# Side-chain replacements in a minibinder against a DUF3343 domain

An arginine on a loop was the most distinctive residue of this site, offering a positive charge beside a patch of proline, valine and leucine. The target was a DUF3343 domain-containing protein from a Thermoanaerobacterales bacterium, and the binder was an 84-residue helical minibinder. All structures and binding outcomes here were computed, not measured.

Target sequence: MNKNYPHFVITFPSVHHALKFEAVFKKVNTPVSLIPVPREISSSCGVAAKLVYIDLDMGLSVMQENGLEYDAIYKYKEPNKKPELIQNYQEEE

Starting binder: SEIEEALEDINERLDYLRDLIRSNENIKESYSEISDNLNVHKRILFKLMEEEGVDEERREMIDYALDRIESLKEELEKKYEEQQ

Predicted complex (target, then binder):
Amino acid sequence: MNKNYPHFVITFPSVHHALKFEAVFKKVNTPVSLIPVPREISSSCGVAAKLVYIDLDMGLSVMQENGLEYDAIYKYKEPNKKPELIQNYQEEE
Amino acid sequence: SEIEEALEDINERLDYLRDLIRSNENIKESYSEISDNLNVHKRILFKLMEEEGVDEERREMIDYALDRIESLKEELEKKYEEQQ
Repeated sequence: MNKNYPHFVITFPSVHHALKFEAVFKKVNTPVSLIPVPREISSSCGVAAKLVYIDLDMGLSVMQENGLEYDAIYKYKEPNKKPELIQNYQEEE
Repeated sequence: SEIEEALEDINERLDYLRDLIRSNENIKESYSEISDNLNVHKRILFKLMEEEGVDEERREMIDYALDRIESLKEELEKKYEEQQ
């Protein structure tokens, strides 16, 4: 499905968070895709967002400006390689 | 393939949701999250079906996963109604 590398995968505390994320990014004309969480990633809700061709700093700014919460951000550099954990969000607990 | 990998991920998530529905003594607290999870995965499956070059085998795999989702939605609704 998605062969574009590198890309980011963002996980969420709930499906509601993932849906809000998708809606916000659609509103700012930034393409994102909701995907099933890859099996190598731990996730609370099983749905993640895939970001291709997005400057991470810009993505983080959009998230902060719109109050979007997430669990973690992973970077996928190449097909079939382990992703790199970039950062965690989980400050509420 | 990427489609097959996505389907494997979806099926594992459906296994988890199935177990959660069947083991949860008080489904009311989880109903909305489980229902939303099933609906989002249904959307993902429809998007996979729209990809060019989806062959018959992958179409059948997608259809199977869609059938699983509908079954789980029925189980969820039944359990929710039983607990009202």

In the starting model, the binder's first helix faced the target's Pro36 to Arg39 stretch, while its second helix lay across target Val15, Leu19, Leu34 and Val47. Every replacement below was in the binder, and each mutant was compared with the working design, meaning the best one up to that point.

## Glu12→Met/Ile44→His

In this mutant, the binder's predicted hold on the target was far weaker. Glu12 had rested against target Arg39, and Ile44 against target Leu34, Ile35 and Pro36. No reliable complex emerged. A polar histidine probably suited that greasy patch poorly, although losing the acid near the arginine may also have mattered.

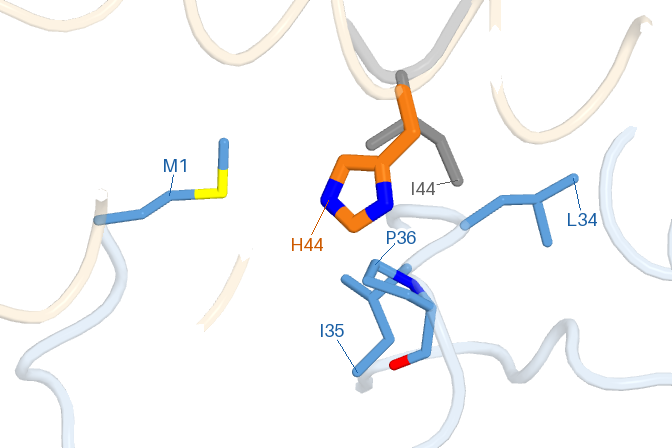
Ile44→His overlaid on the earlier pose near target Leu34, Ile35 and Pro36, with the old side chain gray, the new one orange and target residues blue. Here and below, any dashes link polar atoms that lie close in one sampled model; the text goes by what most predictions agree on, which may be fewer bonds.

## Glu8→Asp/Ile10→Met

The model estimated that this pair boosted binding, and it became the working design. Oddly, neither new residue touched the target steadily, whereas Glu8 had formed a salt bridge with target Arg39 and Ile10 had packed against target Pro36. Binder Arg13, however, gained packing on Pro36 and a hydrogen bond to the target's Val37 backbone, despite nearing the positive Arg39. The first helix may have settled differently, but the contacts did not clearly explain the gain.

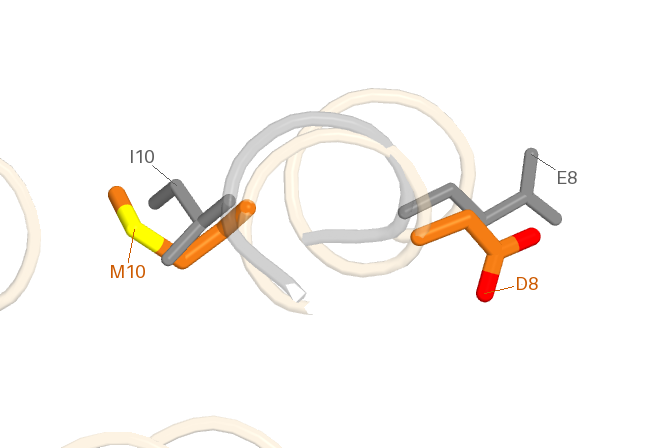
Glu8→Asp/Ile10→Met, with the old binder overlaid on the new pose and no target residue close enough to draw.

## Glu33→Tyr/Val40→Asn/Ile44→Met

This mutant was predicted to bind far less tightly than the working design, and the model could not place it with confidence. All three positions were on the second helix. Glu33 had hydrogen-bonded to the target's Val15 backbone, Val40 had sat among target Leu19, Leu34 and Val47, and Ile44 had covered the neighboring strand. Burying asparagine's amide among hydrocarbons was a plausible cost, though not one tested alone.

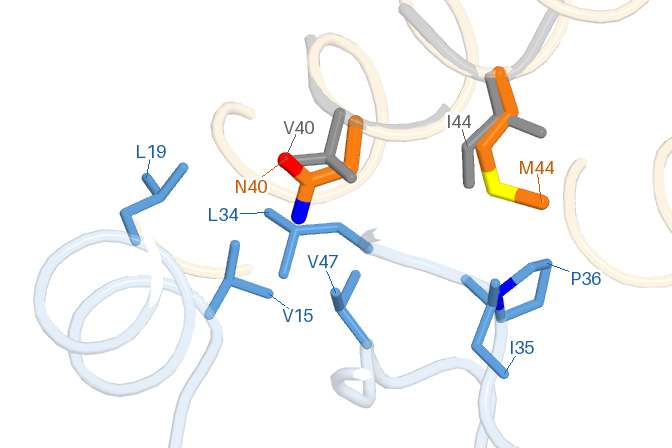
Val40→Asn and Ile44→Met overlaid on the earlier pose, near target Leu19, Leu34, Pro36 and Val47.

## Tyr16→Phe/Asp36→His/Arg43→Phe

In the modelled complex, this mutant bound much less favorably, with no dependable pose. Tyr16 had touched target Cys45, Asp36 had lain against target Val15 and Leu19, and Arg43 had paired with target Glu22. Phenylalanine could not supply that salt bridge, which may account for part of the loss.

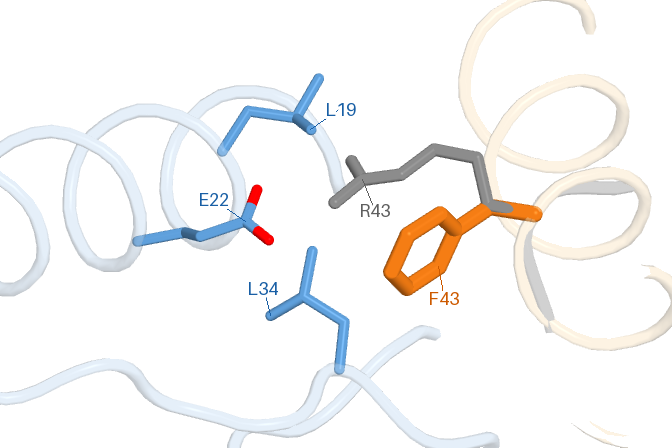
Arg43→Phe overlaid on the earlier pose, beside target Leu19, Glu22 and Leu34.

## Arg13→Val/Glu51→Gln

With these replacements, the computed hold on the target was much weaker, and the binding position became uncertain. Arg13 had reached target Pro36, Arg39, Cys45 and the Val37 backbone, while Glu51, in a binder loop, had no steady partner. Valine lacked the reach and the hydrogen-bonding group of arginine, but this pair could not show that valine itself was unsuitable.

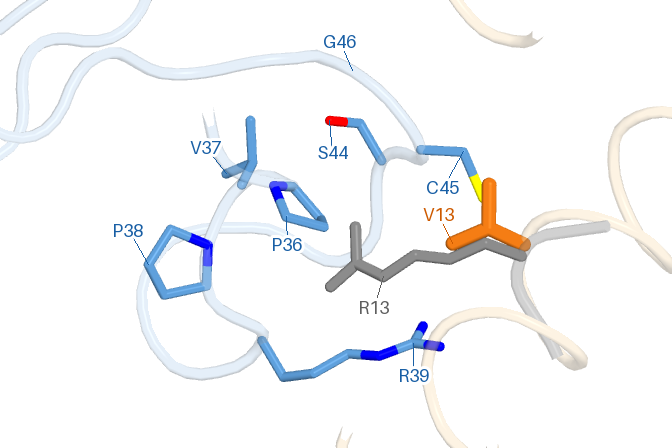
Arg13→Val overlaid on the earlier pose, near target Pro36, Val37, Arg39 and Cys45.

## Asp9→Thr/Arg13→Lys/Met61→Arg

By the model's estimate, this combination sharply diminished binding. Thr9 packed against target Pro36 but gave up Asp9's salt bridge to target Arg39, which binder Asp8 took over. Lys13 touched only target Gly46 and lost the backbone hydrogen bond, and position 61, on the third helix, stayed out of contact. One possible reading was that an acid at position 8 could not stand in for one at position 9.

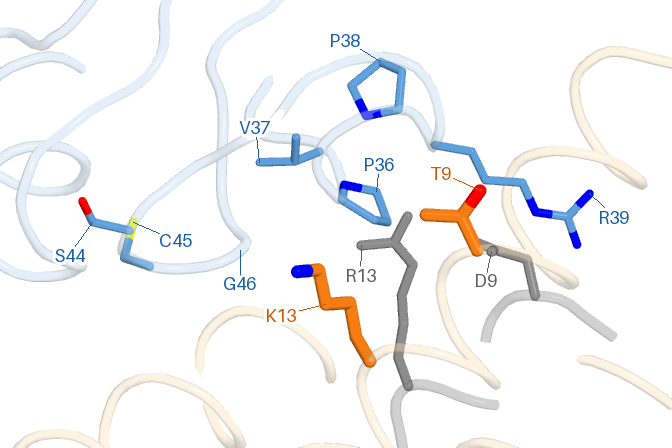
Arg13→Lys and Asp9→Thr beside target Pro36, Val37, Arg39 and Gly46.

## Arg13→Tyr/Tyr16→Phe/Glu33→Ser

Predicted binding fell far below that of the working design, and the binder adopted a different pose. Tyr13 and Phe16 left the target's Cys45 region, with Tyr13 landing on target Glu22 and Lys26, and Phe16 on Lys26 and Pro31. The serine lost Glu33's bond to the target's Val15 backbone and only grazed the target's own Ser33. The new aromatic contacts apparently did not make up for those abandoned.

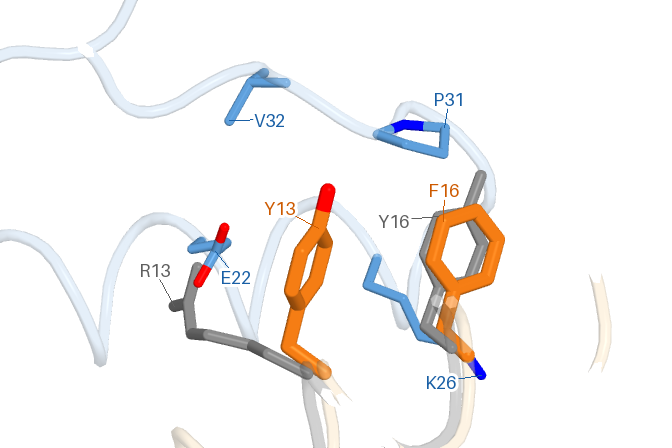
Arg13→Tyr and Tyr16→Phe near target Glu22, Lys26 and Pro31, with the old binder overlaid on the new pose.

## Glu33→Ser/Asp36→Leu

In simulations, this mutant bound far less favorably and also sat differently. Ser33 made no lasting contact, and Leu36 merely brushed target Ile35 and Pro36, away from Asp36's place on target Val15 and Leu19. Both mutants carrying Ser33 had now changed pose, suggesting that an acid here helped locate the second helix.

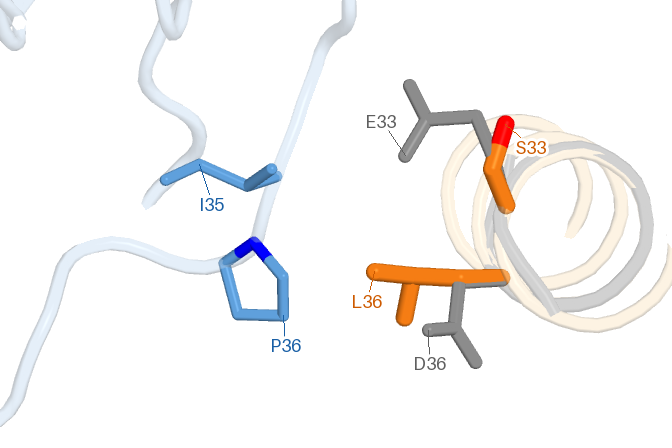
Asp36→Leu and Glu33→Ser near target Ile35 and Pro36, with the old binder overlaid on the new pose.

## Arg13→Phe/Arg43→Lys/Ile44→Leu

This mutant's modelled grip was far weaker, again in another pose. Phe13 moved to target Glu22, Lys43 failed to keep the salt bridge with that residue, and Leu44 shifted from the target's Leu34 to Pro36 stretch onto Val15, Leu19 and Val47. Both rings tried at position 13 had accompanied a move toward Glu22, so they may have fitted the original spot poorly.

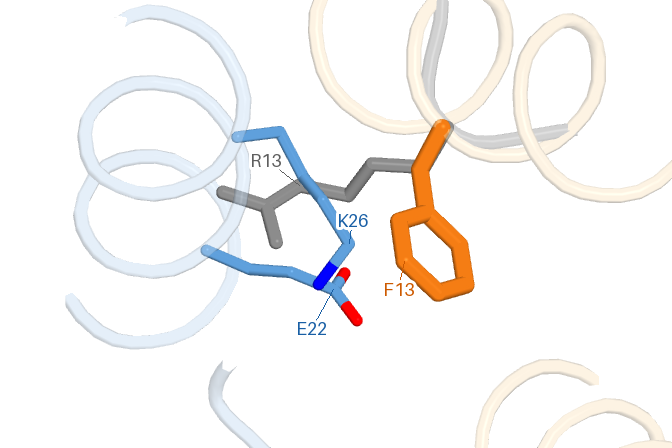
Arg13→Phe near target Glu22 and Lys26, with the old binder overlaid on the new pose.

## Arg13→Val/Asp36→Leu/Glu60→Ala

The model estimated that this set improved binding, so all three were carried forward. Val13 gave up arginine's wider contacts and packed against target Gly46, while binder Glu5 and Asp8 gained salt bridges to target Arg39. Removing a nearby positive charge may have favored those pairings. Leu36 kept target Val15 and Leu19 and added His16, plausibly suiting that largely nonpolar surface better than aspartate. Position 60 touched nothing steadily, before or after.

Val13 and Leu36 had each appeared in a much poorer mutant, so their value evidently depended on the accompanying replacements.

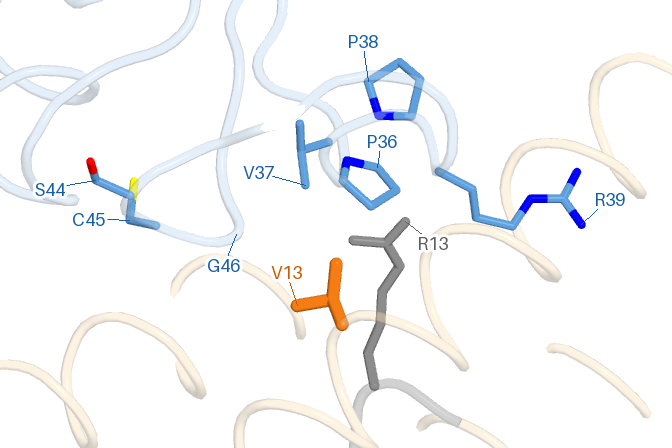
Arg13→Val beside target Pro36, Val37, Arg39 and Gly46.

## Leu20→Lys/Met49→Arg

This mutant was expected to bind about as tightly as the working design and was not adopted. Neither position, on the first and second helices respectively, had steady target contact in either form. Binder Lys47 gained a salt bridge to target Glu22 without evident benefit, perhaps because exposed ion pairs compete with water.

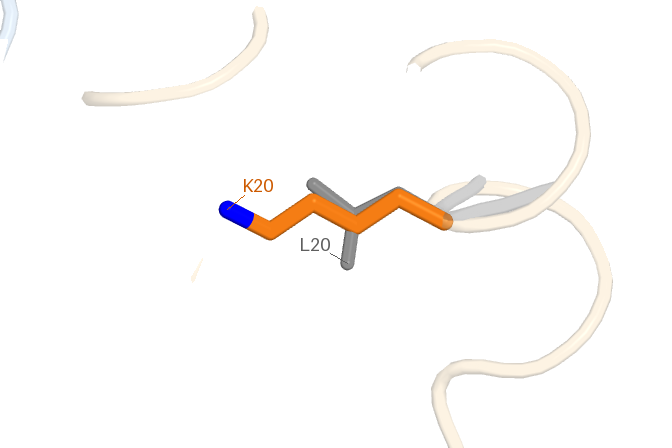
Leu20→Lys, with no target residue near enough to be drawn.

## Glu2→Ala/Asp9→Glu/Val40→Ile

The computed complex was much less favorable with these replacements. Ala2 lost a hydrogen bond to target Asn4, while Ile40 kept valine's partners. Asp9 had engaged both the backbone and the charge of target Arg39. The longer Glu9 did neither, retaining packing on target Pro38 and approaching the negative target Glu40. Binder Glu12 picked up a salt bridge to Arg39 as Glu5 lost its own. I would suspect side-chain length at position 9, though it was not isolated.

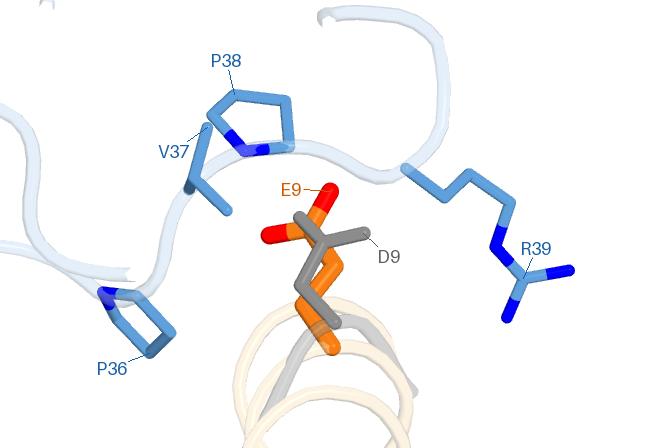
Asp9→Glu beside target Pro36, Val37, Pro38 and Arg39.

## Asp9→Gly/Asn37→Val

Here the predicted hold was far weaker, and no trustworthy pose was found. Glycine removed the carboxylate that had held target Arg39, and it also tends to destabilize helices. Asn37 had packed against target Val15, where the branched valine may have fitted differently. Either replacement could have been responsible.

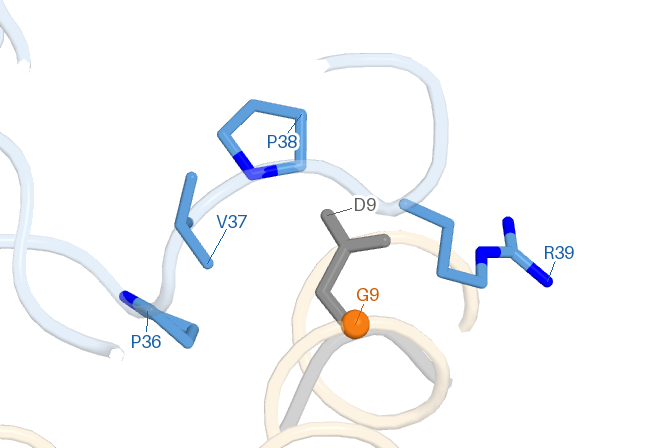
Asp9→Gly overlaid on the earlier pose, near target Pro36, Val37, Pro38 and Arg39.

## Glu2→Asp/Glu33→Asp

The model estimated essentially no change in binding, and the working design stayed. Asp2 lost the hydrogen bond to target Asn4, suggesting that it was dispensable. Asp33 preserved the bond that Glu33 made to target His16 in this design, so the position seemed to accept either acid.

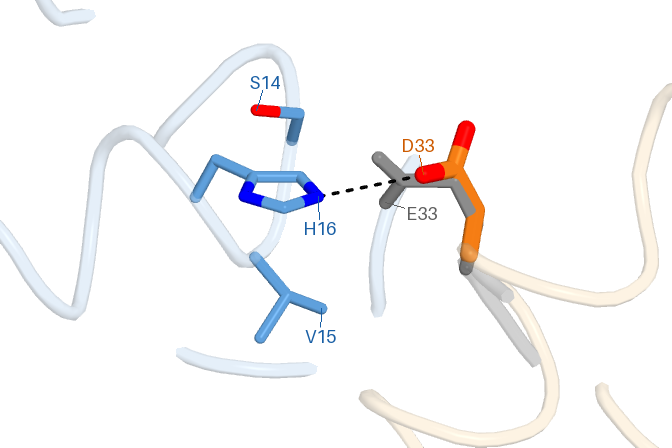
Glu33→Asp beside target Ser14, Val15 and His16.

## Met10→Ile/Asn37→Ser

This pair was predicted to bind much less tightly, with no convincing placement. Met10 had by now settled against target Pro36, and Asn37 against target Val15. Isoleucine had been compatible with a docked pose in the starting binder, which cast some suspicion on the smaller Ser37, although the surrounding sequence had since changed.

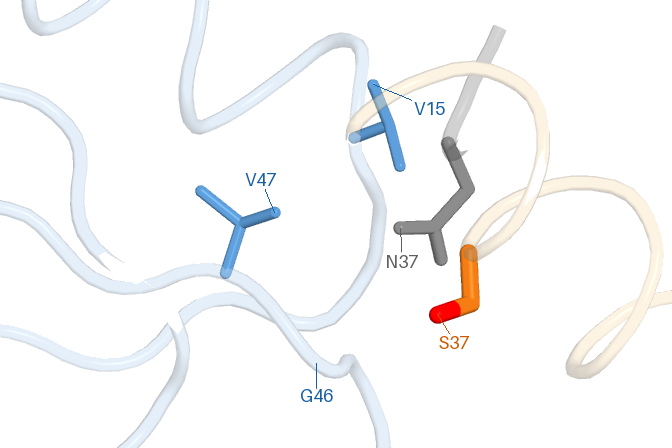
Asn37→Ser beside target Val15, Gly46 and Val47.

## His41→Tyr/Leu48→Tyr/Glu74→Lys

In the modelled complex, this mutant bound more favorably, and it became the working design. Tyr41 kept histidine's packing against target Pro36, Gly46 and Val47, along with a hydrogen bond to the Gly46 backbone. Its larger ring may have filled that space better. Tyr48 just reached Pro36, where leucine had made no steady contact, and position 74 stayed off the interface. Some packing was lost elsewhere, and no single replacement could be credited.

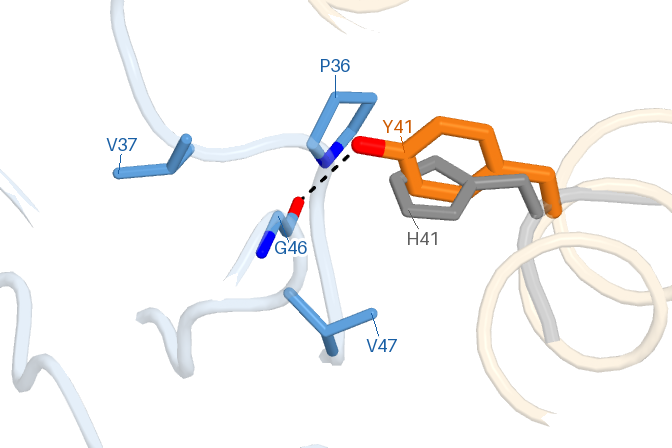
His41→Tyr among target Pro36, Val37, Gly46 and Val47.

## Asp9→Glu/Glu33→Tyr/Tyr41→Ser

The predicted hold of this mutant was far weaker, and its pose was unresolved. Asp9, Glu33 and Tyr41 had hydrogen-bonded to the target backbone at Arg39, Val15 and Gly46, respectively. Changing them together probably disturbed well-separated anchors, and serine could not match the ring's packing.

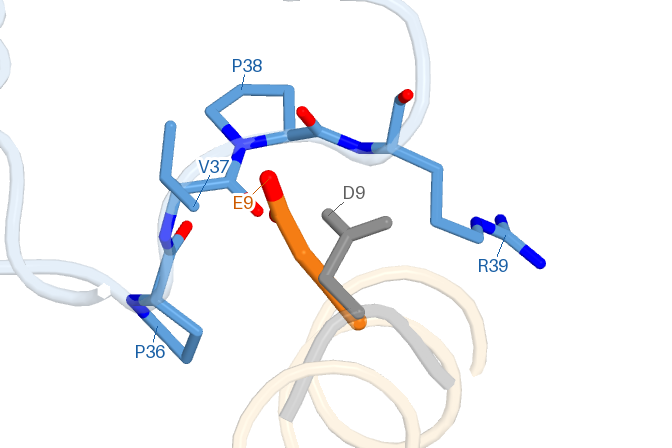
Asp9→Glu overlaid on the earlier pose, near target Pro36, Val37, Pro38 and Arg39.

## The best design and what the target favored

The best design carried Glu8→Asp/Ile10→Met/Arg13→Val/Asp36→Leu/His41→Tyr/Leu48→Tyr/Glu60→Ala/Glu74→Lys. It was predicted to bind far better than the starting binder, with a confidently modelled interface.

Final binder: SEIEEALDDMNEVLDYLRDLIRSNENIKESYSEISLNLNVYKRILFKYMEEEGVDEERRAMIDYALDRIESLKKELEKKYEEQQ

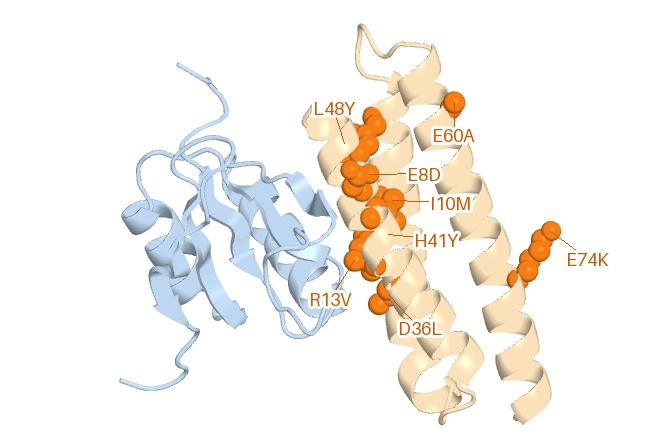
The whole final complex, with the target pale blue, the binder pale orange and side chains that differ from the start as orange spheres.

Since every mutant combined replacements, the preferences at individual positions remained inferences. On the binder's first helix, the predictions favored acids around target Arg39, especially Asp9, which engaged both its charge and its backbone, with Asp8 alongside. Met10 covered target Pro36, and a small, uncharged Val13 fitted against target Gly46, at least in the company of Leu36 and Ala60.

On the second helix, they favored nonpolar Leu36, Val40 and Ile44 over the target's Val15, Leu19, Leu34, Ile35 and Val47, with Asn37 retained against Val15. At position 41 they favored a hydrogen-bonding ring that reached the target's Gly46 backbone. The edges suited an acid at position 33, near target Val15 and His16, and Arg43 opposite target Glu22.

The predictions argued against lengthening or removing Asp9, putting rings at position 13, losing the acid at 33, replacing Asn37 or Arg43, and placing polar side chains at 40 or 44.